# Nanobody contacts with a plasmid maintenance system killer protein

## The starting design

The starting design is a 114-residue nanobody modelled against the plasmid maintenance system killer protein from Oscillatoriales. No laboratory measurement is involved: every structure and effect described here is a computed prediction.

Target sequence: MALIDNQGIIRQAARNLPDSLRFRFLEALAELETPECFAKKQFPKTNLRRVKGLSPAIYTANIDHRGSWQIHLQYHEGNLFLKRLIIGSQTGEKPESIDLISNLNEF

Starting nanobody: QVQLVESGGGLVQAGGSLRLSCAASGSSISLYAMGWYRQAPGKQRELVAAIIRIGFILYADSVKGRFTLSRDNAKNTVYLQMNSLKPEDTAVYYCNVLPPKKYWGQGTQVTVSS

The predicted pose of the binder on its target:
């Protein structure tokens, strides 16, 4: 499995994330590249989960501890694609509600 | 299992330079996100510079512009070039994967005198 950025999400994050979250963003990406996390289905930094009710499937990963900033990912042909940076409110409010589906069996 | 050994530390005057090496064995560094950490006496270990497999590199603000992380996959080694060193850079420097594995190496001592 590889993490792929076809859409400039890393550049977008460099421009838009608060400086205090830049290492958190790198740590989130590092976890999403870690095969052991997928084998164990354990994502303690990002809480990787599927967004309920979307087709094709979209996954979300937290950048910050509270999940105010997230990365949306699409899984395709054994790879994770960075699709969208979800920019939290500047007051720290969470983005729109996302129902968690705990089953990550596709990985 | 990847094993990592730090080297290249030493005593240097402020304004000087050092190049640290993180030599890997047992696995290729191209399979891991890699980071340099440091720990000064009485302080918590902190991440100083890191590179993920996709190639994105990030530095702590305190070292940005002075330190350069590089990766040589052929030598299975990660480097930290440290320029314009300051006394506050004095620490034991460690490398690890990200997320860090439980075990840390001995590290390499960097001491910057004024």
């Amino acid at each position: 499995m590889a993490l792929i950025d076809n859409q400039g999400i890393i550049r977008q994050a460099a421009r838009n994330l608060p400086d205090s979250l830049r290492f958190r963003f790198l740590e989130a990406l590092a976890e999403l590249e870690t095969p052991e996390c997928f084998a164990k289905k354990q994502f303690p930094k990002t809480n990787l989960r599927r967004v309920k009710g979307l087709s094709p499937a979209i996954y979300t990963a937290n950048i910050d501890h509270r999940g105010s900033w997230q990365i949306h990912l699409q899984y395709h042909e054994g790879n994770l694609f960075l699709k969208r940076l979800i920019i939290g409110s500047q007051t720290g409010e969470k983005p729109e509600s996302i129902d968690l589906i705990s089953n990550l069996n596709e990985f | 299992q990847v094993q990592l050994v730090e080297s290249g530390g030493g005593l240097v005057q402020a304004g000087g330079s050092l190049r640290l090496s993180c030599a890997a064995s047992g696995s290729s560094i191209s399979l891991y996100a890699m980071g340099w950490y440091r720990q000064a006496p009485g302080k918590q270990r902190e991440l100083v510079a890191a590179i993920i497999r996709i190639g994105f590199i990030l530095y702590a603000d305190s070292v940005k512009g002075r330190f350069t992380l590089s990766r040589d996959n052929a030598k299975n080694t990660v480097y930290l070039q440290m320029n314009s060193l300051k006394p506050e850079d004095t620490a034991v420097y460690y490398c690890n994967v990200l997320p860090p594995k439980k075990y840390w190496g001995q590290g390499t001592q960097v001491t910057v005198s004024s």

Numbering is sequential along each chain, not by an antibody scheme. The nanobody lies along the target helix bearing F23, L26 and A30, mainly through CDR2. Binder I52, F56 and L58 cover this nonpolar face, I54 reaches target I10, and R53 hydrogen-bonds to target E33. Binder A33 in CDR1, A50 in CDR2 and framework residues L47 and A60 add contacts along the same helix.

## The helix near target A30 and E33

The first design changes A to I at position 33, where the binder's alanine rests against target A30. It scores far below the starting design, and no reliable binding pose emerges. The gap beside the helix is probably too narrow for a branched side chain.

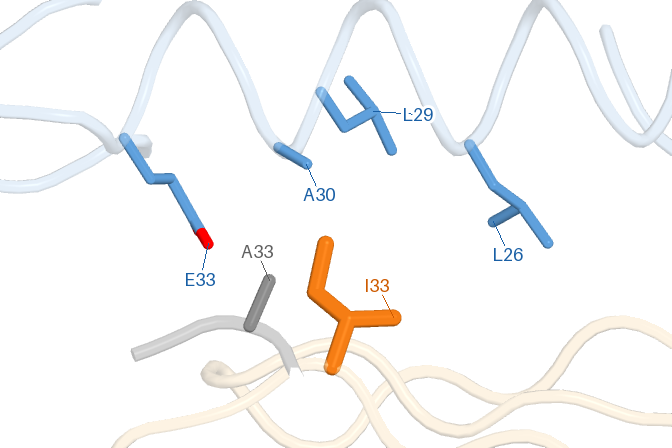
A to I at position 33 near target L26, L29, A30 and E33, with the old side chain gray, the new one orange and target residues blue. In every panel, a dashed line is a polar contact in that particular model; a bond that most other predictions lack is treated as absent in the text.

Next comes R to Y at position 53. The arginine lies against target E33, donates a hydrogen bond to its backbone and forms another through its own backbone. Predicted binding is greatly reduced, leaving no trustworthy pose. A rigid ring presumably cannot match arginine's flexible reach and donor groups.

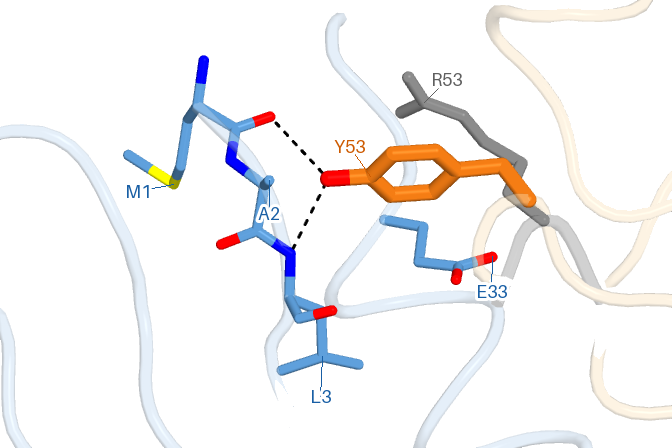
R to Y at position 53, with target M1, A2, L3 and E33.

R to G at position 53 removes the same side chain from target E33 altogether. This too is predicted to destabilize the complex severely, and the pose is uncertain. With both a large and a minimal replacement faring poorly, arginine's own interactions seem to matter.

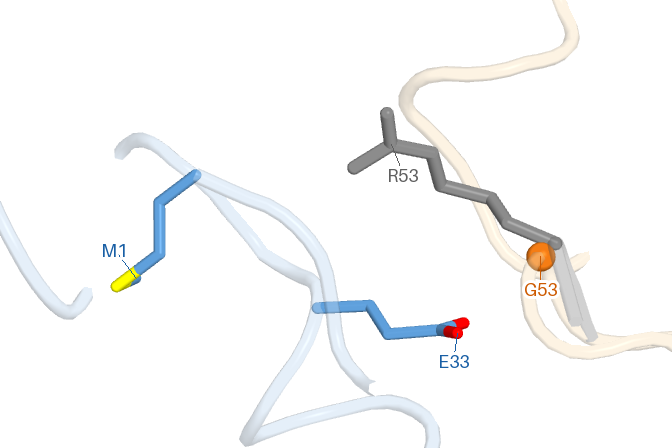
R to G at position 53, with target M1 and E33.

## CDR2 and the hydrophobic patch

With I to T at position 52, the binder gives up an isoleucine touching target L26, L29 and A30. Predicted binding is improved, and this design becomes the running best. Threonine keeps L26 and L29, while binder I54 gains target D5 and L82 and binder F56 gains target A13. Binder A33 and A60 lose their contacts. The smaller residue may let CDR2 settle more closely.

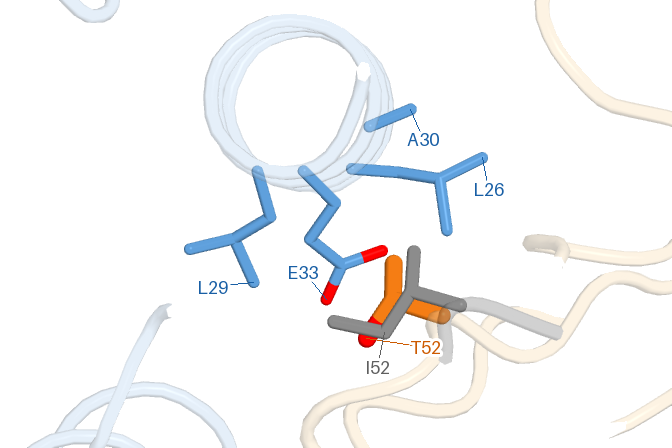
I to T at position 52, with target L26, L29, A30 and E33.

The following design carries I to D at position 54. The isoleucine now sits among target L3, I4, D5, I10, L29 and L82, with a backbone hydrogen bond to E33. The variant is expected to be a much weaker binder and has no dependable pose. Burying a carboxylate among nonpolar groups, near target D5, is probably costly.

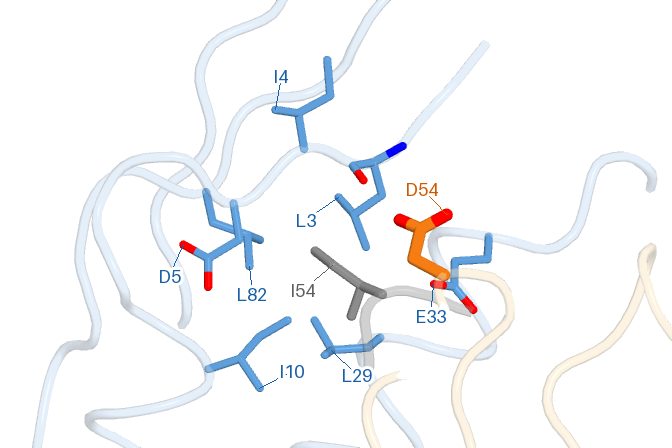
I to D at position 54, with target L3, I4, D5, I10, L29, E33 and L82.

F to E at position 56 replaces a ring contacting target I10, A13, A14, R22, F25, L26 and L29. The design scores far below the running best, with no well-defined complex. Glutamate likely loses the ring's packing and puts charge in an oily pocket.

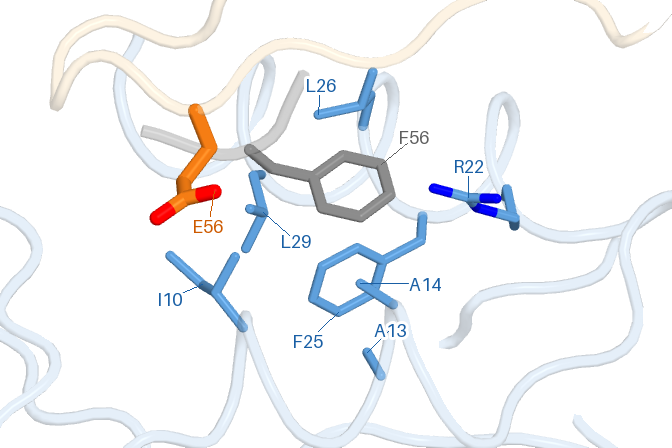
F to E at position 56, with target I10, A13, A14, R22, F25, L26 and L29.

F to Y at position 56 adds a hydroxyl to that same ring. Predicted binding is essentially unchanged, so phenylalanine stays. Tyrosine retains target I10, F25, L26 and L29, and binder A33 regains target A30. Either aromatic ring appears to serve.

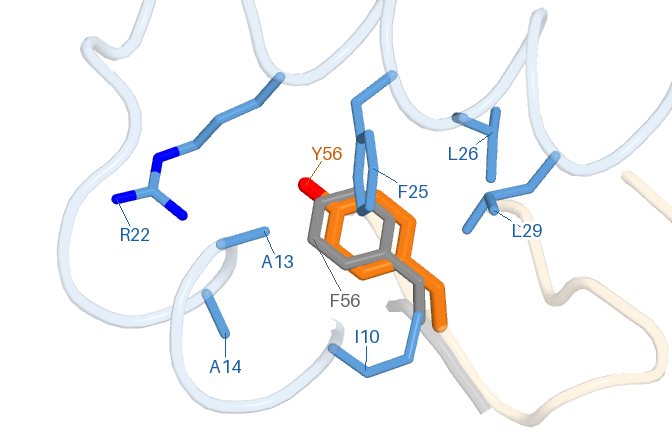
F to Y at position 56, with target I10, A13, A14, R22, F25, L26 and L29.

## CDR3 and CDR1 around target T34 and E36

In CDR3, P to A at position 99 replaces a proline that only grazes target T34. The change is predicted to stabilize the complex and joins T52 in the running best. Alanine meets target A30 and E31. Binder Y32 now touches target T34 and hydrogen-bonds to E36, and binder A33 returns to target A30, although CDR2 loses target A13, A14 and L82. Removing proline's constraint may let CDR3 and CDR1 approach the target together.

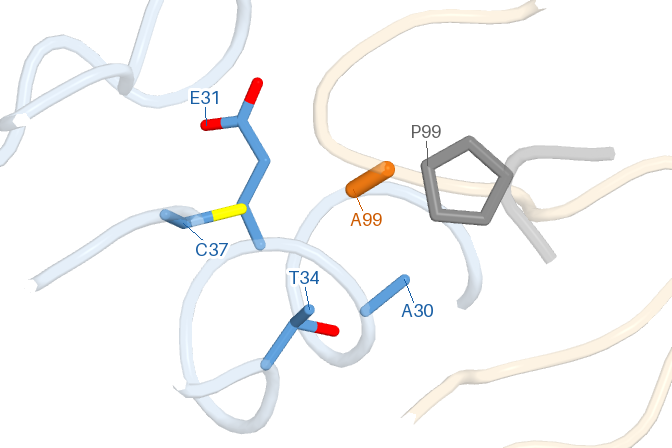
P to A at position 99, with target A30, E31, T34 and C37.

A to V at position 99 enlarges the side chain facing target A30 and E31. The design scores level with the running best, which keeps alanine. Valine adds target T34 and C37, so there seems to be spare room but little benefit in filling it.

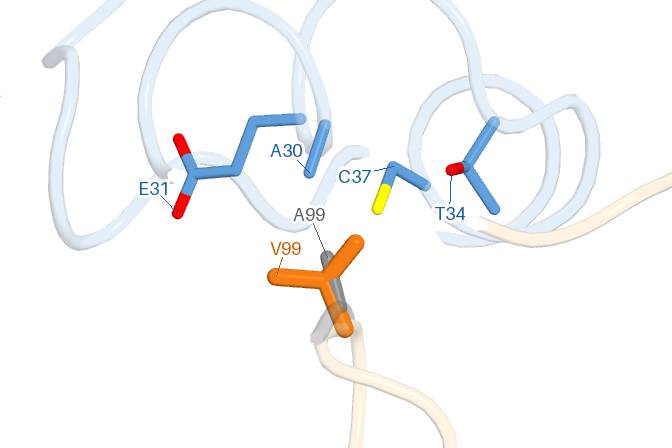
A to V at position 99, with target A30, E31, T34 and C37.

Y to K at position 32 exchanges the tyrosine that lies on target T34 and hydrogen-bonds to E36. This is predicted to impair binding. Lysine forms a salt bridge with E36 and binder A99 picks up T34, but binder P100 loses target C37 and Q42. The ion pair apparently does not make up for the lost packing.

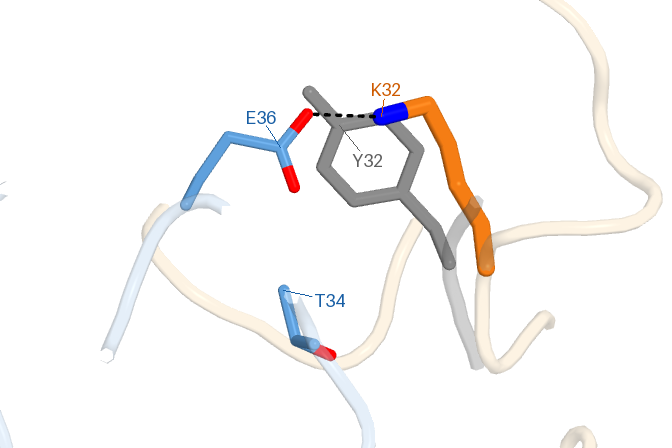
Y to K at position 32, with target T34 and E36.

## The CDR2 face at target L26 and I10

A to R at position 50 alters a small binder residue in contact with target L26. The design scores far below the running best and cannot be placed reliably. A long, charged side chain probably has neither room nor a suitable partner against this leucine.

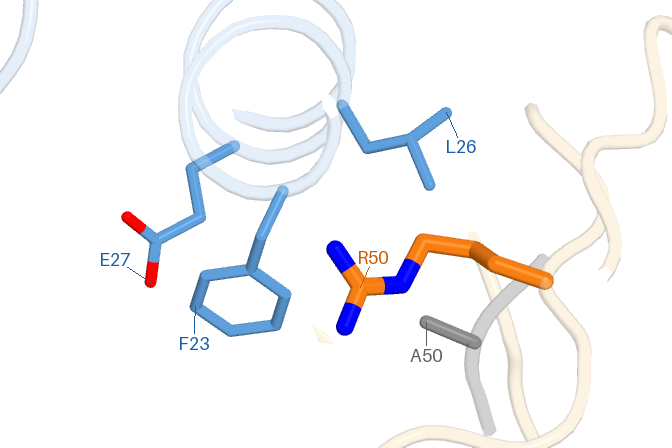
A to R at position 50, with target F23, L26 and E27.

I to P at position 54 replaces an isoleucine that here touches target L3, I4 and I10 and bonds to E33 through its backbone. Predicted binding is reduced. Proline, which lacks a backbone NH, merely brushes E33. Binder A50 loses target L26 and binder F56 loses target F25 and L29. Binder R53 and A60 gain target P35 and F23 respectively, while binder D61 nears the like-charged target D19. The loop seems to shift once its nonpolar anchor is gone.

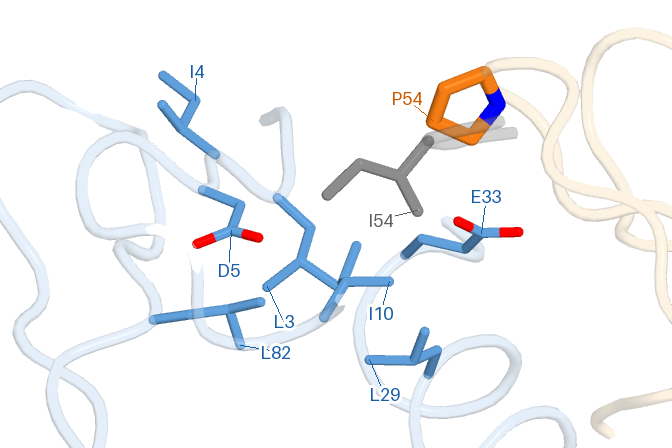
I to P at position 54, with target L3, I4, D5, I10, L29, E33 and L82.

## CDR1 and CDR3 along the helix and beyond

Y to I at position 32 substitutes an aliphatic group for the tyrosine spanning target T34 and E36. The design is expected to be a far weaker binder. Isoleucine makes no consistent target contact, and binder P100 loses target Q42. Unlike lysine, isoleucine offers E36 no polar partner, which may explain the larger drop.

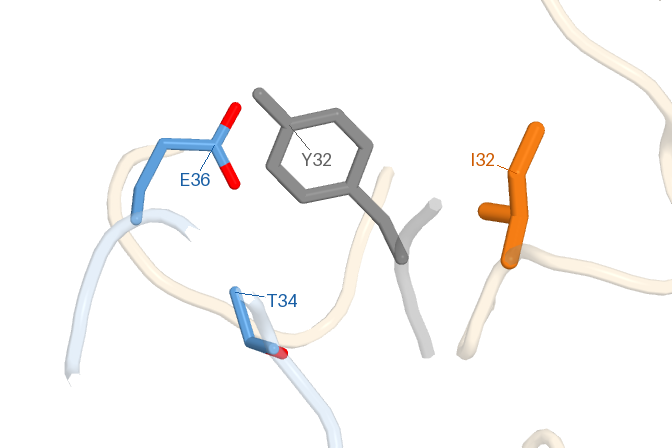
Y to I at position 32, with target T34 and E36.

P to R at position 100 replaces a proline nestled against target E36, C37 and Q42. The change is predicted to destabilize the complex. Arginine forms a salt bridge with E36 but leaves C37 and Q42, while binder I54 regains target L82. Compact packing again seems worth more than an added ion pair.

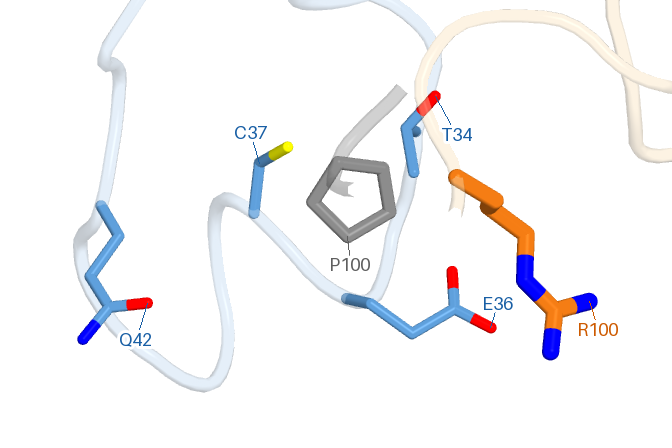
P to R at position 100, with target T34, E36, C37 and Q42.

A to I at position 33 returns, now alongside T52 and A99, with the alanine still against target A30. Predicted binding is sharply reduced, and again no credible pose results. The intervening changes apparently open no room here.

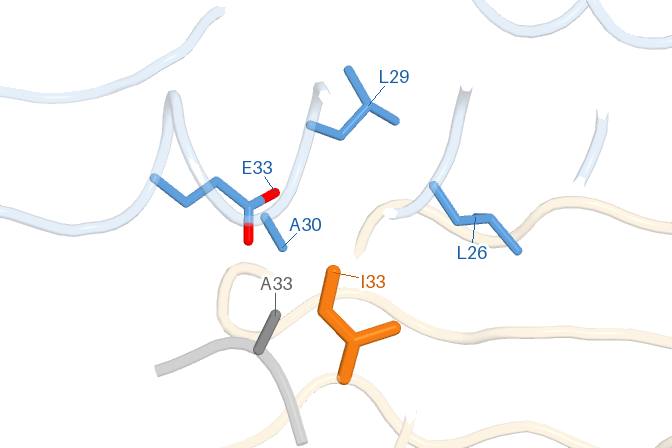
A to I at position 33, with target L26, L29, A30 and E33.

L to M at position 31 concerns a binder leucine only marginally in contact with target T34 and P35. Predicted binding is about the same, and leucine is retained. Methionine rests on P35, a contact probably too peripheral to matter.

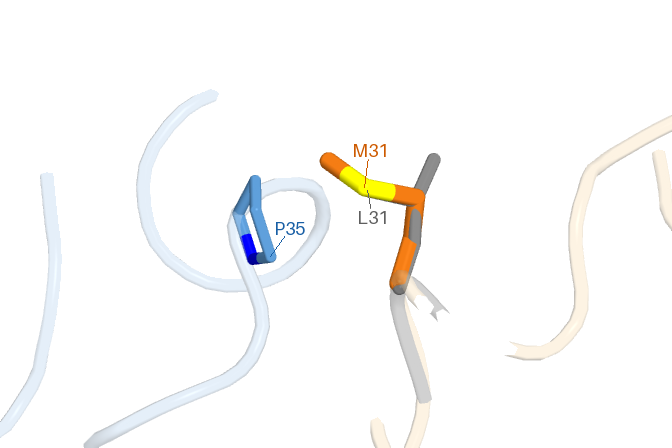
L to M at position 31, with target P35.

L to I at position 98 reshapes a CDR3 side chain lying on target L26 and A30. The design scores above the running best and replaces it. Isoleucine keeps both contacts and adds target E27, while binder L58 loses target L26. Branching nearer the backbone may fit the helix surface better.

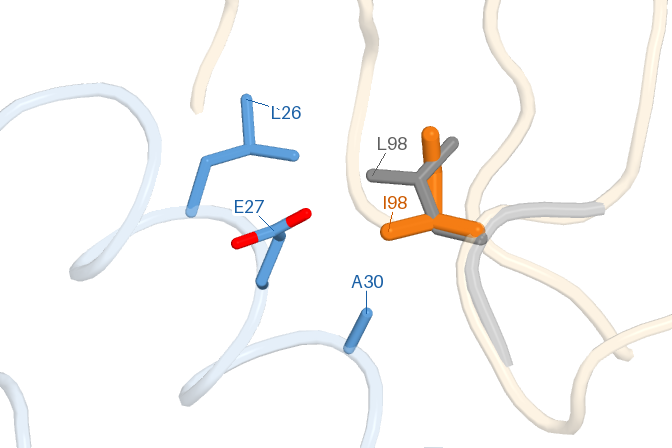
L to I at position 98, with target L26, E27 and A30.

## The assembled interface

The best design overall combines I to T at position 52, P to A at position 99 and L to I at position 98. It scores far above the starting design, and its interface is predicted with confidence.

Final nanobody: QVQLVESGGGLVQAGGSLRLSCAASGSSISLYAMGWYRQAPGKQRELVAAITRIGFILYADSVKGRFTLSRDNAKNTVYLQMNSLKPEDTAVYYCNVIAPKKYWGQGTQVTVSS

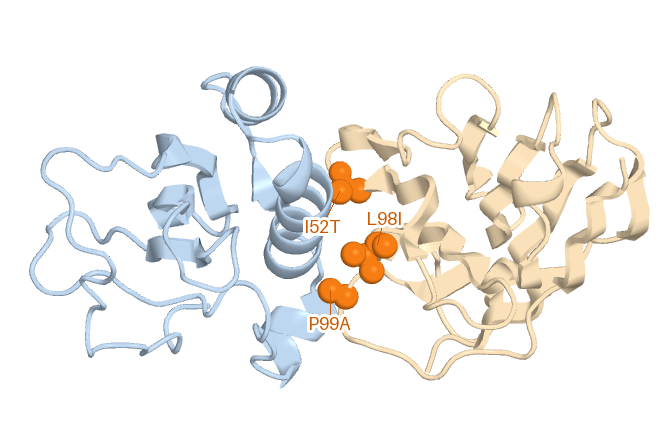
The final complex, with the target pale blue, the binder pale orange and side chains differing from the start as orange spheres.

## What this target wants

The predictions favor close, largely nonpolar coverage of the target helix from F23 to A30. On the binder, that means alanine at positions 33 and 50, threonine at 52, isoleucine at 98 and alanine or valine at 99, with L47 and L58 covering target F23. The adjoining patch around target I10 favors isoleucine at binder position 54 and phenylalanine or tyrosine at 56.

At the polar edge, the predictions favor binder R53 against target E33, and binder Y32 and P100 around target E36. Binder K102 also pairs with E36, though it lies near the like-charged target K40 and is not varied here.

They disfavor extra bulk at binder positions 33 and 50, acidic residues at 54 and 56, proline at 54 and 99, and trading the packing at 32 or 100 for a salt bridge.